# A nanobody against a DUF488 family protein

The most distinctive residue of this site was an arginine, its long, charged side chain set beside a tyrosine on an alanine-rich helix. It belonged to the target, a DUF488 family protein from Bacillota, and the binder was a nanobody. All structures were generated by models, and their binding effects were predicted from those interfaces, not measured.

Target sequence, possibly a single domain: MDLRIGRVYRDEPAPPGAYRVLVDRLWPRGIRKEDAPWDAWWKDLTPSDALRRWYHQDPEGRWDGFRRRYREELDALGDEVTAPALAACRRYGTVVLLTAARNPDRSHVPVLRQWLIERLGEAAGA

Starting nanobody: QVQLQESGGGLVQPGGSLRLSCAASGLTGTIDSMSWYRQAPGKERELVATTIGIRGRTQYADSVKGRFTISRDNAKNTVSLQMNSLKPEDTAVYYCNLFIIEGSLARDYWGQGTQVTVSS

Modelled complex:
Amino acid sequence: MDLRIGRVYRDEPAPPGAYRVLVDRLWPRGIRKEDAPWDAWWKDLTPSDALRRWYHQDPEGRWDGFRRRYREELDALGDEVTAPALAACRRYGTVVLLTAARNPDRSHVPVLRQWLIERLGEAAGA
Amino acid sequence: QVQLQESGGGLVQPGGSLRLSCAASGLTGTIDSMSWYRQAPGKERELVATTIGIRGRTQYADSVKGRFTISRDNAKNTVSLQMNSLKPEDTAVYYCNLFIIEGSLARDYWGQGTQVTVSS
Repeated sequence: MDLRIGRVYRDEPAPPGAYRVLVDRLWPRGIRKEDAPWDAWWKDLTPSDALRRWYHQDPEGRWDGFRRRYREELDALGDEVTAPALAACRRYGTVVLLTAARNPDRSHVPVLRQWLIERLGEAAGA
Repeated sequence: QVQLQESGGGLVQPGGSLRLSCAASGLTGTIDSMSWYRQAPGKERELVATTIGIRGRTQYADSVKGRFTISRDNAKNTVSLQMNSLKPEDTAVYYCNLFIIEGSLARDYWGQGTQVTVSS
């Protein structure tokens, strides 16, 4: 399983058949619908509007809390929301998680990536 | 139940062309991708070309880029593979594949395969 993190504004290299997904809650600025570089939009796996607003009131002080609370949101999602994303991960083998964030490694996306790894490992263990 | 009907294989000389077609029926969900795979004797099945996601983004194996073209007709649930400038190494059984997402379930469906032989 190969889960990569990339920016929507870059040409992210990946093997043929890799699956590209937008993992931002908002449509990235400057990207027209016909030019979107992703195959699917996992909007419901992103941090809630309330969590994002809470975090942005004090980003330096709330980063650890943001990551913890986002993980809690992911854990609370039902199978009807999560199962399609997990199935795509298993089917395509390489998935590129795309974000408009300037620094993807300091965004919500690493939390999502780790959560997906754990859920895919649990299914493999069963 | 989902059924796939493949056609268009055959024997062709090097440099020739073939067009494969695959029509799907009995669909009960959303097709996420339609693809062509191939398997030569003694080798593992490999992806040749795919149309991915709701926008139908195409990708190709490096060995076929510029020679093969995949196309998709969503109204007829049909995927085709135009194969030009065929080479002996393109000899294989070609399989149509659909990946379908239906609620919390996801499944691959495979055709029975069609033989392509490139020989002088």

Residues are numbered sequentially along each chain, not by an antibody scheme. At the start, the binder's CDR3 lay along the target helix bearing Pro84, Arg91 and Tyr92. CDR1 reached the target's Tyr19 and Tyr92, while CDR2 met the loops around Pro16 and Asp39. Each round edited the parent sequence, meaning the best design up to that point, and was compared with it.

## CDR2 and the target's loops

Round 1 made the edit Gly53→Ala in CDR2, where the glycine only grazed the target's Asp39. The predicted effect on target engagement was a large reduction, and the edit was dropped. No reliable pose emerged, so there were no new contacts to inspect. Glycine needs little room and permits backbone angles that other residues resist, and the loop may have depended on either property.

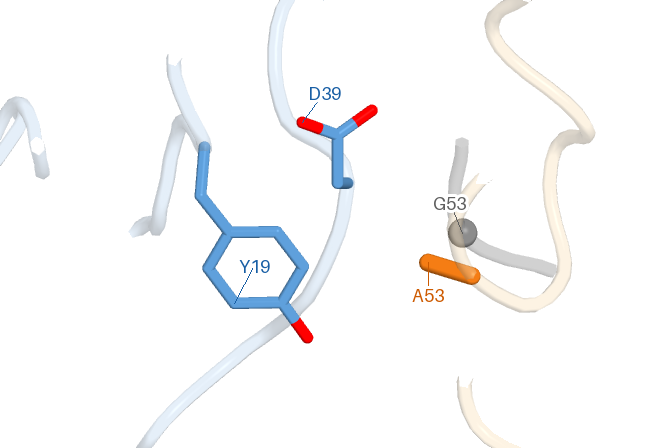
Gly53→Ala near the target's Tyr19 and Asp39, with the old side chain in gray, the new one in orange and target residues in blue. Each close-up shows one of several predicted models, with close polar atoms joined by dashes; the text goes by what most predictions agree on, which may be fewer bonds.

Round 2 combined Gln59→Phe in CDR2 with Leu105→Arg in CDR3. Gln59 had rested on the target's Pro16 and hydrogen-bonded to the backbone of Gly17, while Leu105 had no persistent contact. The pair appeared beneficial to predicted binding, and both edits entered the parent sequence. Phe59 lay against Pro16 and Gly17, Arg105 found no lasting partner, and the binder's Arg55 gained a hydrogen bond to the backbone of the target's Lys33. An aromatic ring suits the flat surface of a proline and glycine, a plausible explanation, although neither edit was tested alone.

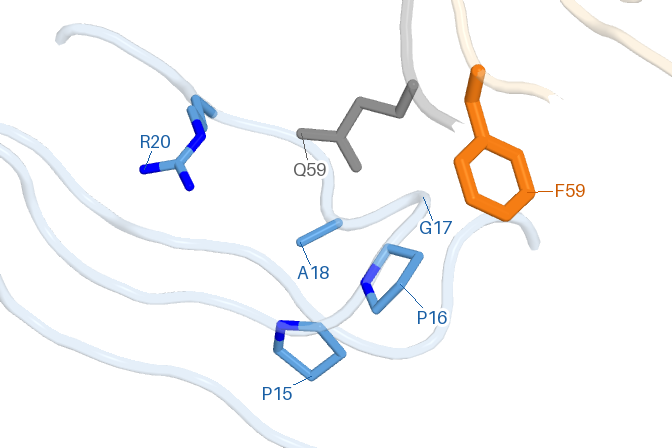
Gln59→Phe beside the target loop containing Pro15, Pro16, Gly17 and Ala18.

## CDR3 along the helix

Round 3 introduced Gly103→Ile, replacing a glycine that brushed the target's Glu80 and Pro84. With isoleucine there, binding was expected to improve, and the edit was kept. The contacts did not explain the gain: Ile103 had no consistent partner in this model, and the binder's Ser104 lost its packing against Glu80. A branched side chain may have restricted the loop's flexibility.

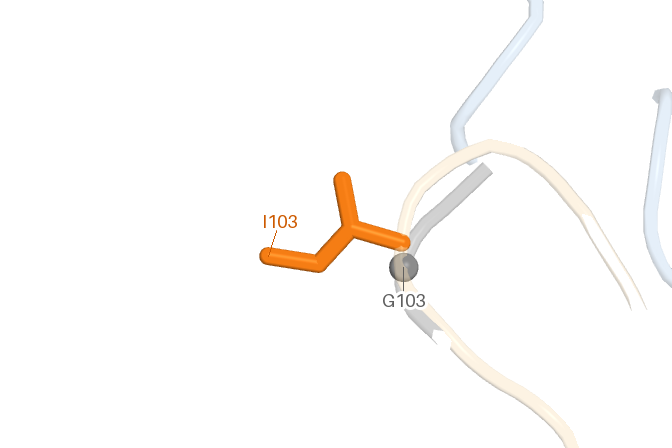
Gly103→Ile in CDR3, with no target residue near enough to be drawn.

Round 4 paired Arg105→Val with Asp108→Ala. Arg105 by then skimmed the target's Ala83 and Pro84, whereas Asp108 packed against Arg91 and formed a salt bridge with it. As a result of the edits, predicted affinity fell sharply, and the parent sequence stood. Val105 made no stable contact and Ala108 scarcely reached Arg91, although the binder's Ser33 picked up a hydrogen bond to that arginine. Losing the charge pair was the likelier cause, but the round could not separate the edits.

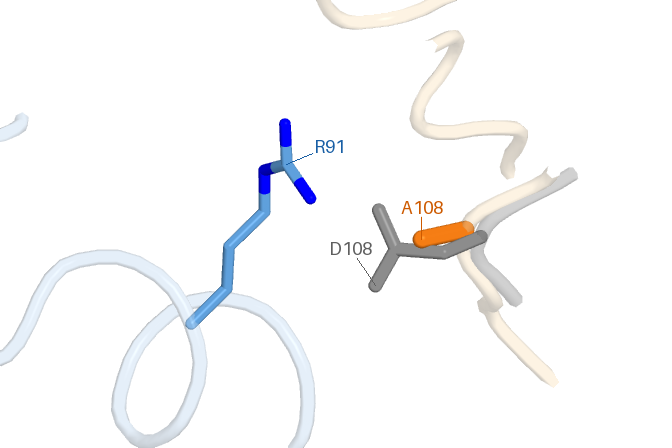
Asp108→Ala opposite the target's Arg91.

Round 5 made the CDR3 edits Ile100→Leu and Ser104→Gly. Ile100 had no regular contact with the target, and Ser104 now leaned on its Asp79. The changes seemed to help modelled binding, and both were carried forward. Leu100 also stayed off the target, while Gly104 lightly touched Asp79, Glu80, Ala83 and Pro84. Elsewhere in the binder, Ala106 settled against Pro84 and Arg55 hydrogen-bonded to the backbone of the target's Ala36. Glycine may have let the loop fit the helix better, though a contribution from Leu100 remained possible.

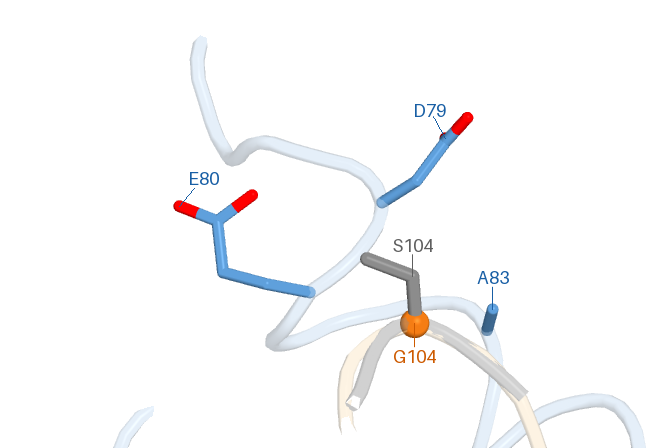
Ser104→Gly near the target's Asp79, Glu80 and Ala83.

## Around the target's Tyr92 and Asp39

Round 6 tried Ser33→Leu in CDR1, where the serine hydrogen-bonded to the target's Tyr92. Predicted engagement was reduced relative to the parent sequence, so serine stayed. Leu33 packed against Arg91 and Tyr92 but could not supply the hydrogen bond, and the binder's Ile54 lost its packing on the target's Asp39 and Ala40. The position probably suited a small polar group, and the extra bulk may have nudged CDR2 out of place.

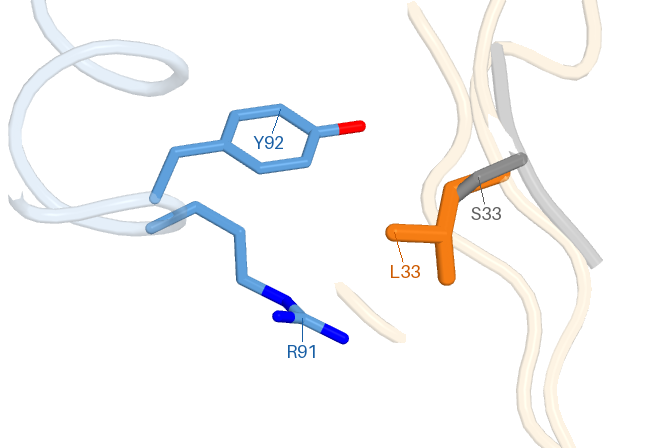
Ser33→Leu next to the target's Arg91 and Tyr92.

Round 7 made the edit Ile54→Trp in CDR2. The isoleucine had packed against the target's Asp39 and Ala40, with a backbone-to-backbone hydrogen bond to Asp39. Tryptophan appeared beneficial to computed binding and joined the parent sequence. It preserved that backbone bond, spread across the target's Trp27, Lys33, Ala36, Trp38 and Asp39, and added a hydrogen bond to the backbone of Trp38. The indole offers both a broad nonpolar face and an NH donor, which probably suited a patch of nonpolar surface and exposed backbone. Because the edit came alone, the gain could be assigned to it.

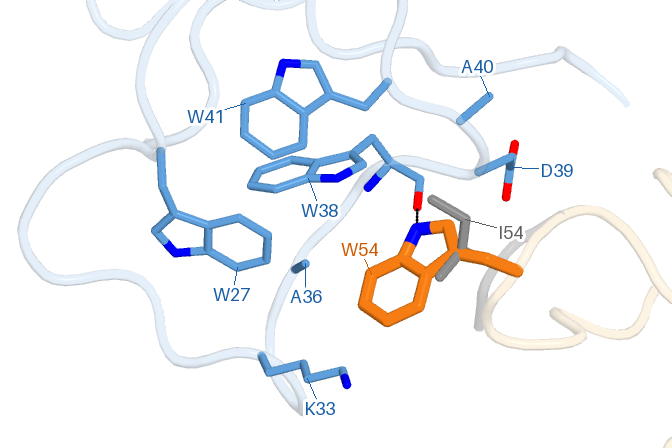
Ile54→Trp among the target's Trp27, Lys33, Ala36, Trp38 and Asp39.

Round 8 combined Phe59→Met with the CDR3 edit Phe99→Val. Phe59 had covered the target's Pro16 and Gly17, and Phe99 had sat against Ala88, Arg91 and Tyr92. With these edits introduced, binding was predicted to weaken greatly, and both phenylalanines were retained. Met59 held only Pro16, and Val99 only Arg91. The binder also lost the hydrogen bond from Ser33 to Tyr92, along with the packing of Ala106 on Pro84 and Asp108 on Arg91. Neither replacement seemed to cover the surface that a ring had, though their shares of the loss were unknown.

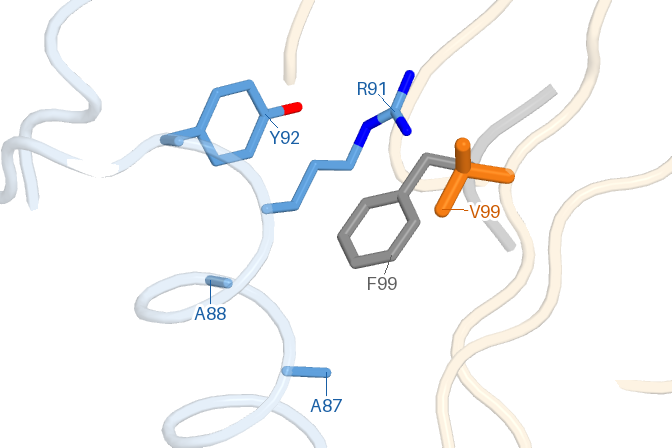
Phe99→Val facing the target's Ala87, Ala88, Arg91 and Tyr92.

## The CDR2 face

Round 9 paired Trp54→Arg with Phe59→Gln. Trp54 had spanned the patch from the target's Trp27 to Asp39, and Phe59 had rested on Pro16 and Gly17. Predicted affinity dropped steeply as a result, and neither edit was kept. Arg54 retained only the packing and backbone bond with Asp39, and formed no salt bridge despite its charge. Gln59 hardly met its loop, and the binder's Arg55 came away from the target's Ala36. Flexible polar side chains were probably poor substitutes for these rings, although the pair did not isolate either position.

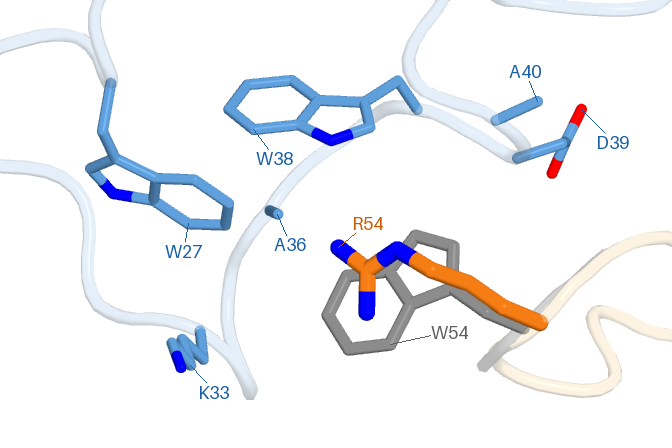
Trp54→Arg beside the target's Trp27, Lys33, Ala36, Trp38 and Asp39.

Round 10 made the edits Arg55→Ser in CDR2 and Glu102→His in CDR3. Arg55 had packed against the target's Ala36, and Glu102 had only glancing contact with Pro84. The changes seemed to hurt modelled binding badly and were discarded. Ser55 merely grazed the target's Trp38 and Asp39, His102 remained marginal at Pro84, and the binder's Ala106 lost its packing on that proline. Serine may have been too short, and it removed a positive charge near an acidic loop. Still, such modest contact changes did not fully explain the loss or show which edit caused it.

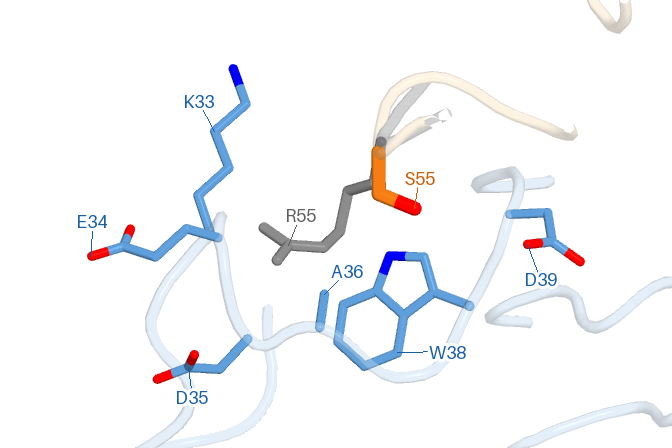
Arg55→Ser along the target's Lys33, Glu34, Asp35, Ala36, Trp38 and Asp39.

## The target's Arg91 and its neighbouring tyrosines

Round 11 tested Asp108→Trp, replacing the CDR3 residue that packed against the target's Arg91 and formed a salt bridge with it. Predicted engagement was greatly reduced, and aspartate stayed. Trp108 still packed against Arg91, and the binder's Ser35 gained a hydrogen bond to it, but the salt bridge was gone. In CDR2, Trp54 slipped off the target's Trp27 and Trp38. Aromatic rings can stack with arginine, yet here packing apparently could not replace an opposite charge, consistent with round 4.

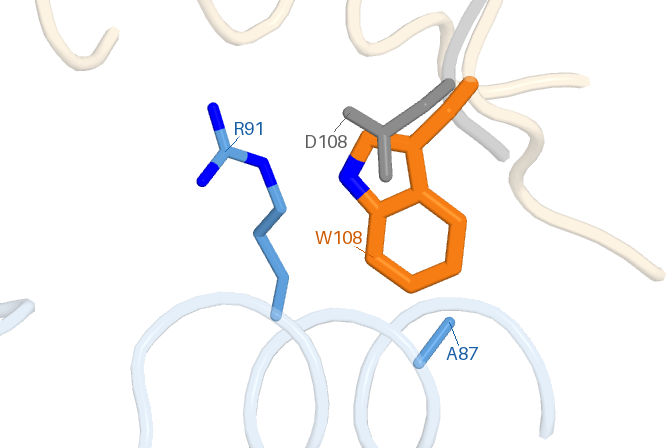
Asp108→Trp near the target's Ala87 and Arg91.

Round 12 combined Phe99→Leu with Ile103→Ser. Phe99 had contacted the target's Ala88, Arg91 and Tyr92, and Ile103 had come to pack against Glu80 in the parent's model. The pair appeared strongly detrimental to predicted binding and was set aside. Leu99 reached only Arg91, Ser103 barely met Glu80, and the binder's Asp108 lost its packing on Arg91. Leucine thus gave up the same contacts as valine had, suggesting that the helix called for a ring at position 99. Both replacements, however, came with a second edit.

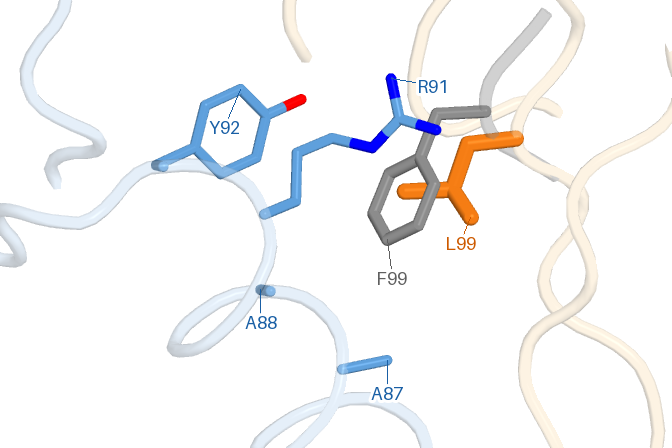
Phe99→Leu opposite the target's Ala87, Ala88, Arg91 and Tyr92.

Round 13 made the edit Asp32→Glu in CDR1. The aspartate had hydrogen-bonded to the target's Tyr19 and Tyr92 and packed against Tyr19. With glutamate in its place, binding was expected to weaken, so the parent sequence was unchanged. Glu32 kept its contacts with Tyr19 but lost Tyr92, and the binder's Trp54 lost its packing on the target's Trp38. The charge was the same, so the extra methylene probably carried the carboxylate away from the spot where it could bridge the tyrosines.

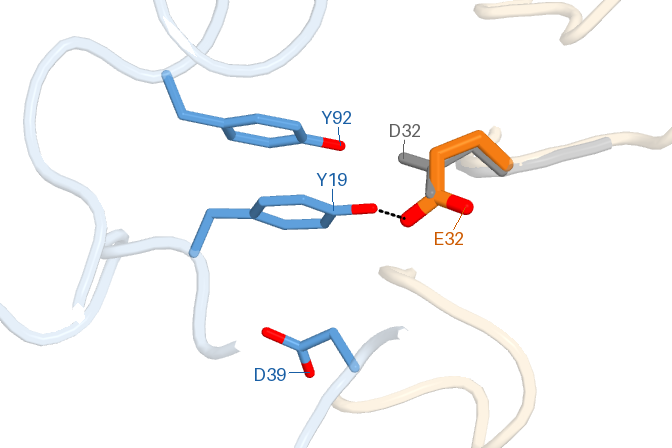
Asp32→Glu near the target's Tyr19, Asp39 and Tyr92.

Round 14 paired Ser33→Gly with Ile103→Thr. Ser33 had hydrogen-bonded to the target's Tyr92, and Ile103 had lain against Glu80. As a result of these edits, computed affinity decreased, and neither was adopted. Gly33 had no dependable contact, and Thr103 only brushed Glu80. Either loss could have mattered, but both a larger and a smaller residue at position 33 had now given up the bond to Tyr92, pointing to a role for the serine hydroxyl.

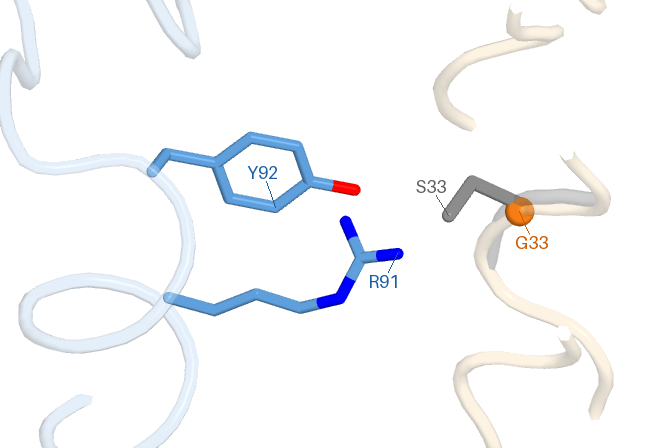
Ser33→Gly beside the target's Arg91 and Tyr92.

Round 15 introduced Asp108→Glu, where the aspartate provided both packing and a salt bridge to the target's Arg91. The change seemed to hurt predicted binding, though less severely than tryptophan had, and it was not kept. Glu108 preserved the salt bridge but lost the packing, while the binder's Ser33 gained a hydrogen bond to Arg91. Taken together, the variants at position 108 suggested that negative charge mattered most and that the shorter acid fitted better.

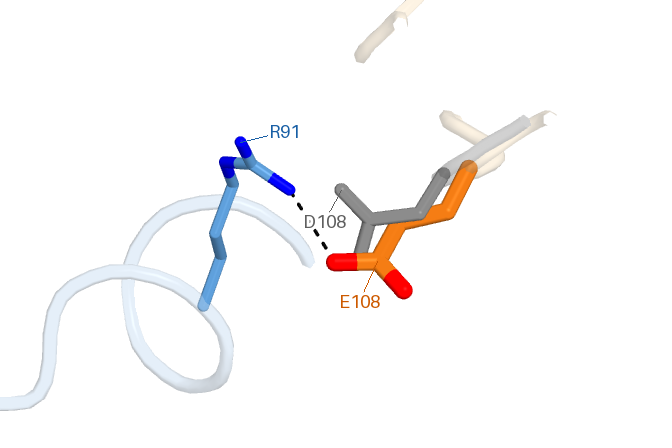
Asp108→Glu facing the target's Arg91.

## The interface as a whole

The best design overall came from round 7 and carried Ile54→Trp, Gln59→Phe, Ile100→Leu, Gly103→Ile, Ser104→Gly and Leu105→Arg. It was predicted to bind far better than the starting nanobody, with a confidently modelled interface.

Final nanobody: QVQLQESGGGLVQPGGSLRLSCAASGLTGTIDSMSWYRQAPGKERELVATTIGWRGRTFYADSVKGRFTISRDNAKNTVSLQMNSLKPEDTAVYYCNLFLIEIGRARDYWGQGTQVTVSS

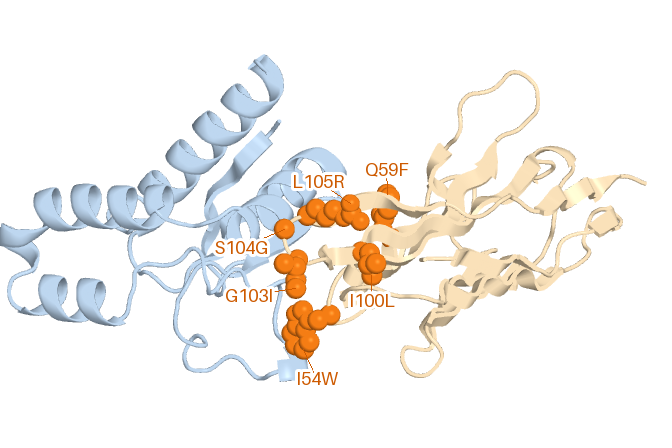
The whole final complex, with the target in pale blue, the binder in pale orange and the side chains that differ from the start as orange spheres.

The predictions favored short polar side chains at the target's arginine and tyrosines: the binder's Asp108 against Arg91, Asp32 between Tyr19 and Tyr92, and Ser33 at Tyr92. They also favored aromatic rings, most clearly Trp54 on the target patch around Trp27 and Trp38. Phe99 on the helix and Phe59 on Pro16 and Gly17 had support only from paired edits, as did Arg55 and Gly104. Isoleucine was preferred to glycine at position 103. The binder's Ile52, Arg57, Asn97 and Ile101 also contacted the target but were never varied.

By these predictions, a binder should avoid enlarging Gly53, lengthening Asp32 or Asp108, removing the charge opposite the target's Arg91 or the hydroxyl at position 33, and trading the interface rings for smaller or more flexible side chains.